Interviewer: Which surface does this 85-residue minibinder cover?

Designer: A patch of loops, with a little helix at its edges, on a dinitrogenase iron-molybdenum cofactor biosynthesis domain-containing protein from a Deltaproteobacteria bacterium. All structures and outcomes here are computed predictions, untested by experiment.

Interviewer: The target sequence is MSKIAVPLFEDRVSPHFGTSRTMLLATVDHGAIQNEAIWEVGGNGPMEMARHLVSLGIQFLICGGIHRPYKDWLTRNGITVIENQKGKAKEVIRKWLQDRPSVVDPGPRNGKGEESGKRRKSIDEGRQKEIIR

The starting binder is QSLAEKFFDIFDDAFIKVNELFENIKEDTEKNMKELRKIRKNLKKTFKELEKSGVPKEYKEYLRKNMKELEKEFEELEKEIKKLQ

Computed backbone of the complex, before any changes:
């Protein structure tokens, strides 16, 4: 079971993390959303939003644009940032669940847009928090 | 696809392109600068269309906030590309 957050505008992934006013908070398991809630972010600013995501135990942030310092901070604090997403939030989540490594492919991977395995070190299963001052 | 959705898609794509340029910032600075100028020009035209459109005021206000964020990204990206030239 994974805890995820998606910045929203209405039912769409927000174009940018820092301009979002609402957040979809959800738990996902077995390739599906199990629970969900809408969090009204208010006007506290993107840094407070990021701190709340950490305090809520969010493991994945699925978002559109995000300023690099916030992405870096979230990553250092154990949140995997899945950026550059767009469209209907539920469709984006569904697609992300289908592509997750925990789903065992029945046959050989035929895609190749993938490089040898050294490149994705920052997204390890269960690995996360790098406590840096 | 509604008119508002078309505008959201364009802003989404602009943010994605900015991130791609940051990721590839050292590869070909002249190409990156040319691409940045293209994105800025296209977005400026889109924003003028948005302001004149019948899209609800709340959506325009929200996308104005996103326009301001993109302008900040464009300025930062241009600055970083110039440092490498």

How do they meet?

Designer: Through the binder's first and third helices. They cover the target's Phe9, Pro15, His16 and Thr19, while acidic binder residues pair with its Arg12, Lys86 and Lys88. Each variant is compared with the incumbent, the best design so far.

Interviewer: What comes of Phe8 to Val with Lys65 to Glu?

Designer: Phe8 rests on the target's Phe9 and Pro15, and Lys65 grazes its Thr19 and Arg21. Predicted binding is weaker. Val8 touches Arg12 and Pro15 but misses Phe9, and the binder's Asn19 loses its hydrogen bond to target Glu83. Valine may be too short, though Glu65 could contribute.

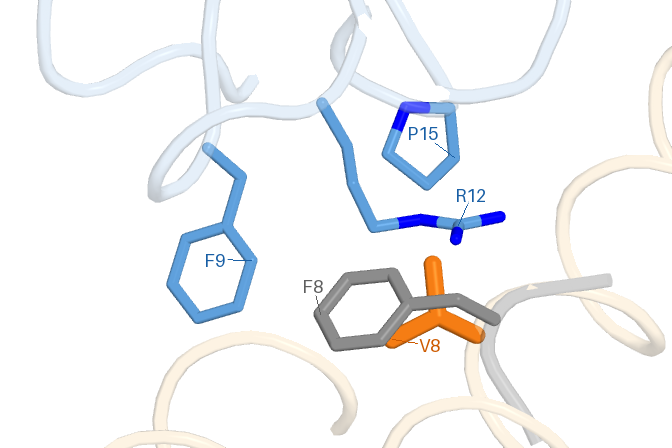
Phe8 to Val near Phe9, Arg12 and Pro15, with the old side chain gray, the new one orange and target residues blue. Dashes in these pictures mark polar contacts in a single prediction; only those that persist from model to model count as bonds in the text.

Interviewer: And Phe8 to Tyr with Asp12 to Asn?

Designer: Beside Phe8, Asp12 forms a salt bridge with the target's Arg12 and touches its Pro15 and Lys86. The variant is predicted to bind far more weakly. Tyr8 trades Phe9 for Arg12 and Val13, hydrogen-bonding to the latter's backbone, and neutral Asn12 loses the bridge. Either change could be costly.

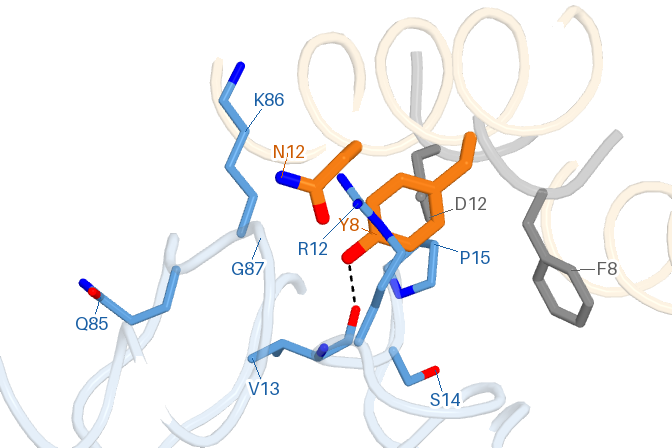
Phe8 to Tyr and Asp12 to Asn near the target's Arg12, Val13, Pro15 and Lys86.

Interviewer: What about Tyr62 to Phe and Lys65 to Ala?

Designer: Tyr62 lies against the target's Phe9, Pro15 and Thr19, hydrogen-bonding to Ser14 and Thr19, while Lys65 is peripheral. Predicted binding is stronger, making this the incumbent. Phe62 keeps the packing without the hydrogen bonds, and Ala65 just brushes Thr19. The hydroxyl seems dispensable, and removing a lysine near Arg21 may also help.

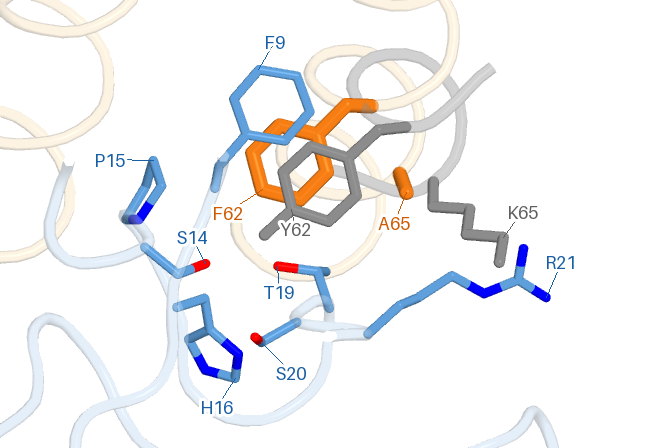
Tyr62 to Phe and Lys65 to Ala near the target's Phe9, Ser14, Pro15, Thr19 and Arg21.

Interviewer: How about Asn19 to Thr, Phe22 to Arg, Glu27 to Ala and Glu73 to Lys?

Designer: Asn19 hydrogen-bonds to the target's Asn84 and Glu73 to its His67. Phe22 leans on its Arg68, and Glu27 has no lasting contact. The set is predicted to be very harmful, and the binder can no longer be placed reliably. Arg22 might repel Arg68, but no replacement is isolated.

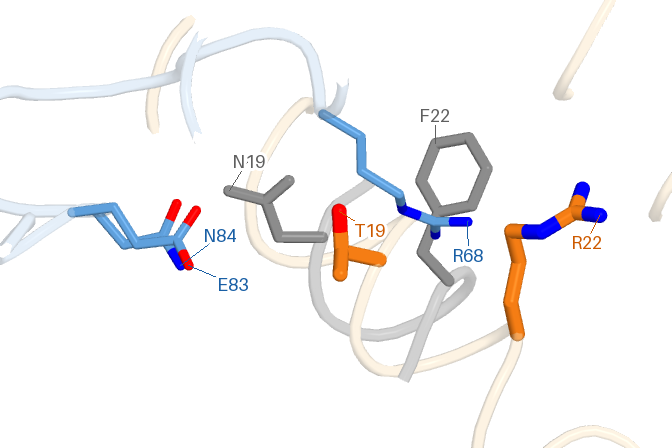
Asn19 to Thr and Phe22 to Arg near the target's Arg68, Glu83 and Asn84.

Interviewer: Take Asp13 to Glu, Tyr59 to Lys, Glu69 to Asp and Lys72 to Arg.

Designer: Asp13 pairs with the target's Lys86. Tyr59 covers its Phe9 and hydrogen-bonds to Glu10. Glu69 touches His16 and Thr19 and bonds to His67, which Lys72 skims. By the score this is far inferior, with an uncertain binding position. Losing the ring at 59, the least conservative change, is a plausible cause.

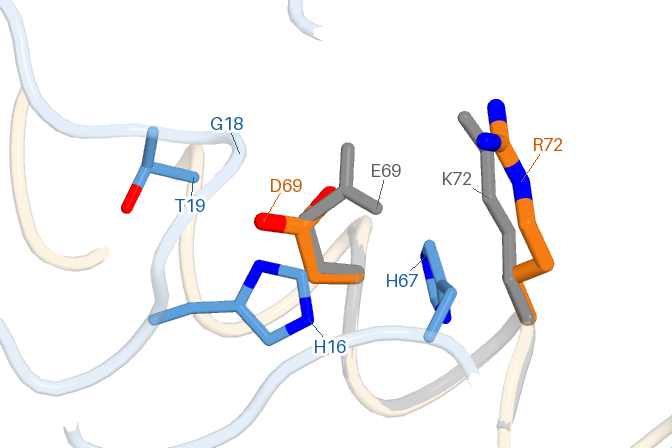
Glu69 to Asp and Lys72 to Arg near the target's His16, Thr19 and His67, laid onto the earlier design's pose.

Interviewer: What happens with Asp9 to Tyr and Glu27 to Gln?

Designer: Asp9 makes a salt bridge with the target's Arg12, whereas Glu27 has no steady partner. Predicted binding is much weaker, and no dependable arrangement emerges. Tyrosine cannot supply the charge, which makes it the likelier cause.

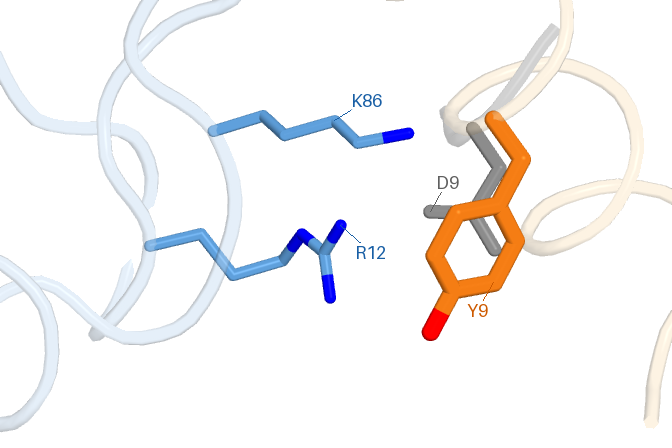
Asp9 to Tyr near the target's Arg12 and Lys86, laid onto the earlier design's pose.

Interviewer: And Phe15 to Lys with Tyr59 to Asn?

Designer: Phe15 sits on the target's Pro15, His16 and Gly65, and Tyr59 on its Phe9 and Glu10. This pair is predicted to be severely harmful, leaving the docking in doubt. Polar side chains are probably poor substitutes for rings that bury this surface.

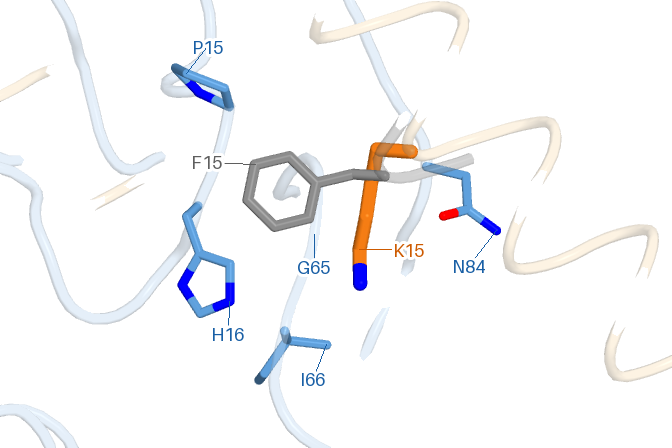
Phe15 to Lys near the target's Pro15, His16 and Gly65.

Interviewer: What of Glu69 to Ala with Glu76 to Asp?

Designer: Glu69 spans the target's His16, Thr19 and His67, and in the incumbent Glu76 pairs with its Arg68. The change is predicted to be harmless, with no real gain, so the incumbent stays. Ala69 retains only His16, and Asp76 has no stable contact. Those lost interactions apparently matter little.

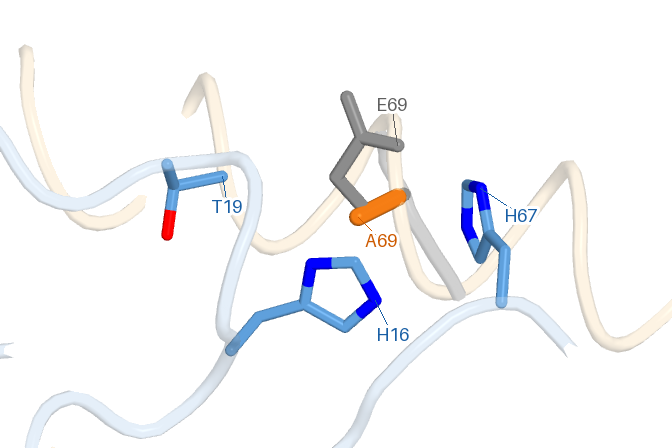
Glu69 to Ala near the target's His16, Thr19 and His67.

Interviewer: How do Glu23 to Gln and Phe62 to Val fare?

Designer: Glu23 has no regular partner, while Phe62 contacts the target's Phe9, Pro15 and Thr19. The variant is predicted to bind much more weakly. Gln23 remains unengaged, and Val62 reaches only Phe9. The binder's Asp12 picks up Pro15 and its Ala65 picks up Thr19, but that seemingly cannot replace the ring.

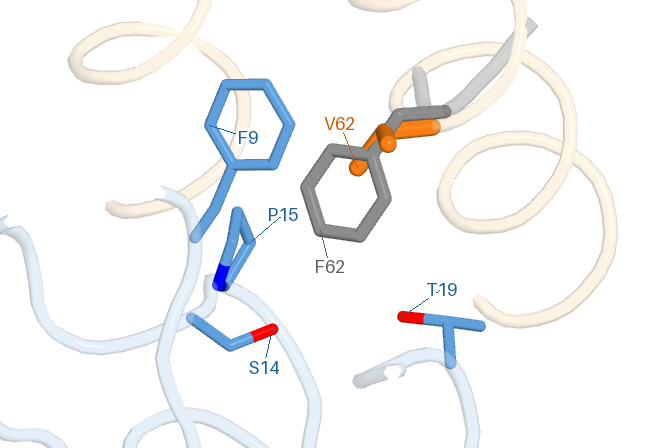
Phe62 to Val near the target's Phe9, Pro15 and Thr19.

Interviewer: Consider Glu76 to Asn and Glu80 to Tyr.

Designer: Glu76 has that bridge to the target's Arg68, and Glu80 makes no consistent contact. This is inferior by the score. Neither new residue engages the target. The bridge alone hardly explains it, since the Asp76 variant loses it harmlessly. Reduced negative charge or the tyrosine itself may matter.

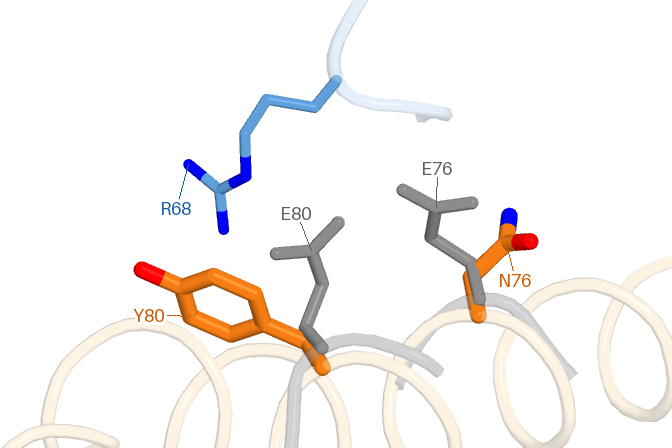
Glu76 to Asn and Glu80 to Tyr, with the target's Arg68.

Interviewer: And Phe22 to Leu with Glu23 to Trp?

Designer: Phe22 lies along the target's Arg68, and Glu23 is free. Predicted binding is far weaker. Leu22 scarcely reaches Arg68, although Trp23 gains a hydrogen bond to target Glu83. A flat ring may suit arginine better, or the bulky tryptophan may be the problem.

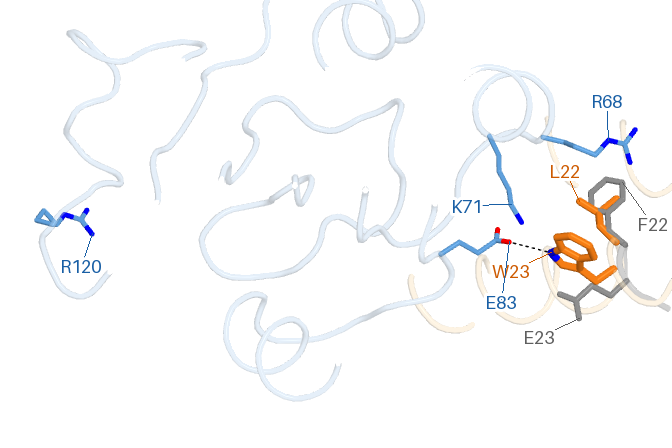
Phe22 to Leu and Glu23 to Trp near the target's Arg68 and Glu83.

Interviewer: What about Phe8 to Leu with Phe62 to His?

Designer: Both rings touch the target's Phe9 and Pro15, and Phe62 also meets Thr19. The result is greatly inferior by the score. Leu8 keeps only Pro15, which His62 loses. The binder's Phe15 also leaves Pro15, and its Tyr59 stops hydrogen-bonding to Glu10. Despite new contacts elsewhere, the nonpolar cluster seems disturbed, perhaps by the polar histidine.

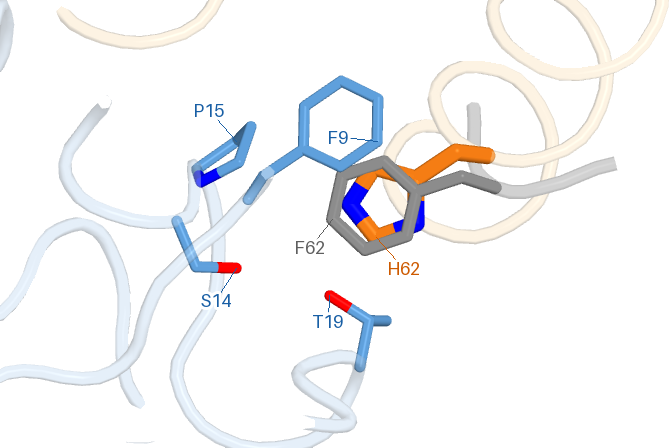
Phe62 to His near the target's Phe9, Pro15 and Thr19.

Interviewer: And Phe8 to Leu with Asn19 to Ser?

Designer: Phe8 covers the target's Phe9 and Pro15, while Asn19 touches and hydrogen-bonds to its Asn84. This variant is predicted to bind more tightly and becomes the incumbent. Leu8 meets Phe9 and Arg12, and Ser19 preserves the hydrogen bond. The binder's Asp12 gains Pro15 and its Ile16 gains Lys86, suggesting that smaller side chains let the helix settle. Neither earns sole credit, but His62 now looks more suspect in the previous variant.

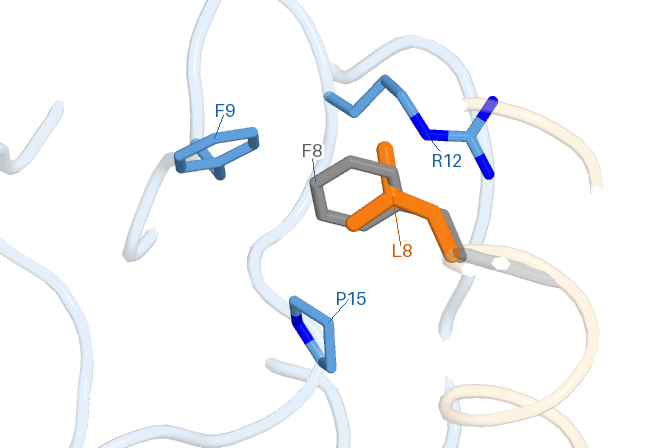
Phe8 to Leu near the target's Phe9, Arg12 and Pro15.

Interviewer: What comes of Asp9 to Trp and Glu69 to Asn?

Designer: Asp9 pairs with the target's Arg12, and Glu69 contacts its His16, Thr19 and His67. Predicted binding is much weaker, without a trustworthy placement. Since position 69 tolerated alanine, exchanging the charge at 9 for a ring is the likelier cause.

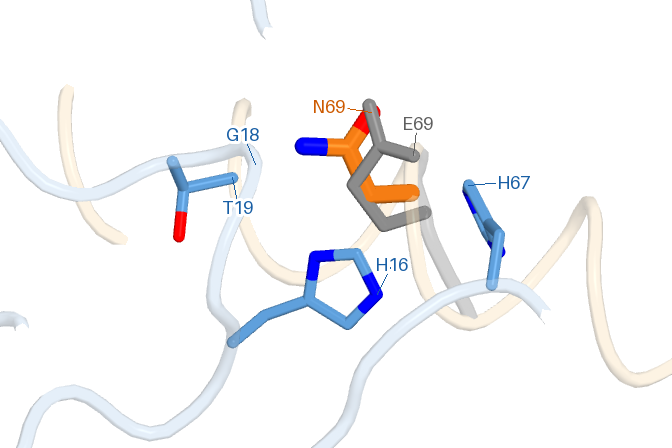
Glu69 to Asn near the target's His16, Thr19 and His67, laid onto the earlier design's pose.

Interviewer: How about Leu8 to Ala, Ser19 to Ala, Phe22 to Ile and Glu73 to Asp?

Designer: On the target, Leu8 touches Phe9 and Arg12, Ser19 bonds to Asn84, Phe22 meets Arg68, and Glu73 bonds to His67. Together these replacements are predicted to be highly harmful, and where the binder sits becomes unclear. Every side chain shrinks, so small losses may add up.

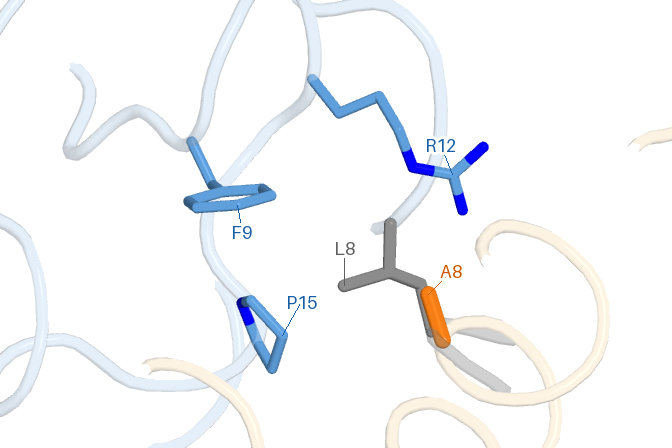
Leu8 to Ala near the target's Phe9, Arg12 and Pro15, laid onto the earlier design's pose.

Interviewer: Take Glu30 to Asp, Ile39 to Leu, Leu43 to Met and Glu69 to Gln.

Designer: Only Glu69 steadily contacts the target, at His16, Thr19 and His67. The others lie in the binder's second helix. The variant is superior by the score and takes over as incumbent. Gln69 keeps His16 and Thr19 but releases His67. The binder's Glu76 now hydrogen-bonds to His67 and its Glu73 to His16, while Asp12 leaves Pro15 and Phe62 leaves Thr19. The rearranged bonds may help, as might altered packing within the binder.

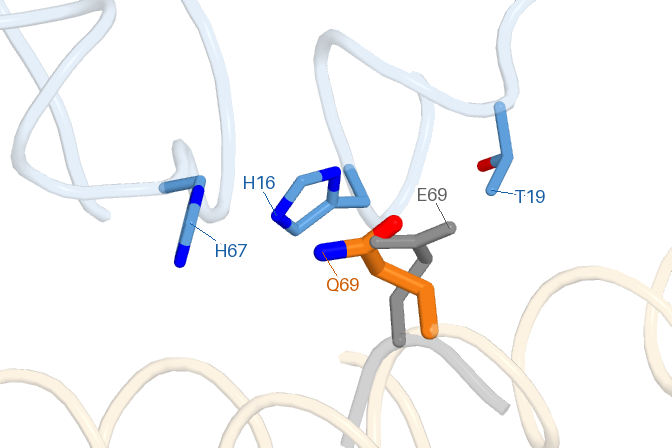
Glu69 to Gln near the target's His16, Thr19 and His67.

Interviewer: And Asp9 to Trp with Glu58 to Trp?

Designer: Asp9 still pairs with the target's Arg12, and Glu58 sits near the like-charged target Glu10. The variant is predicted to bind far more weakly, with no convincing docked position. Any relief from repulsion is apparently outweighed. Every aromatic replacement at 9 accompanies a large loss, though none is tried alone.

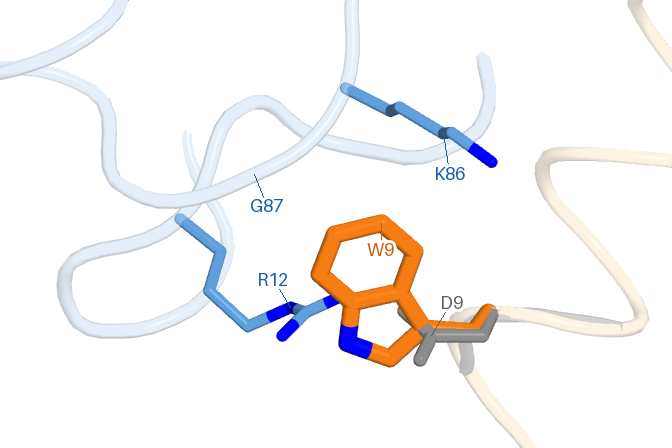
Asp9 to Trp near the target's Arg12 and Lys86, laid onto the earlier design's pose.

Interviewer: What about Tyr59 to Asp with Glu73 to Ile?

Designer: Tyr59 covers the target's Phe9 and bonds to Glu10, while Glu73 bonds to its His16 and touches His67. Predicted binding is considerably weaker. Asp59 still touches Phe9 but puts a negative charge beside Glu10, and Ile73 keeps His67 without the hydrogen bond. Repulsion and lost bonds probably outweigh some added packing elsewhere.

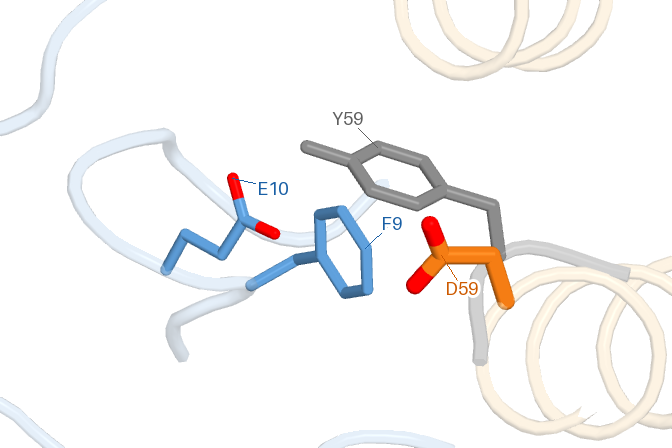
Tyr59 to Asp near the target's Phe9 and Glu10.

Interviewer: Which design is best overall?

Designer: The one carrying Leu8, Ser19, Asp30, Leu39, Met43, Phe62, Ala65 and Gln69. It is far superior to the start by the score, and its predicted interface is confident.

Its sequence is QSLAEKFLDIFDDAFIKVSELFENIKEDTDKNMKELRKLRKNMKKTFKELEKSGVPKEYKEFLRANMKQLEKEFEELEKEIKKLQ

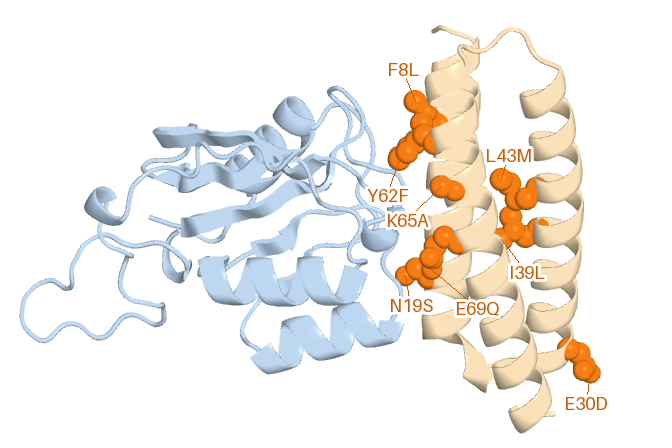
The final complex, with the target pale blue, the binder pale orange and side chains that differ from the start as orange spheres.

Interviewer: What does this target want from a binder?

Designer: The predictions favor nonpolar cover over its Phe9 and Pro15, supplied by the binder's Leu8, Phe15, Tyr59 and Phe62, plus the Phe22 ring against its Arg68. They favor keeping the acids: binder Asp9 and Asp12 for Arg12, Asp13 for Lys86, and Glu5 for Lys88. Polar partners complete the fit, with Ser19 at the target's Asn84, and Gln69, Glu73 and Glu76 along its His16 and His67.

Because replacements come in groups, single-position lessons remain inferences. Still, the predictions argue against rings at 9, an acid at 59 facing Glu10, and small or strongly polar substitutes for the aromatic residues at 15, 22, 59 and 62.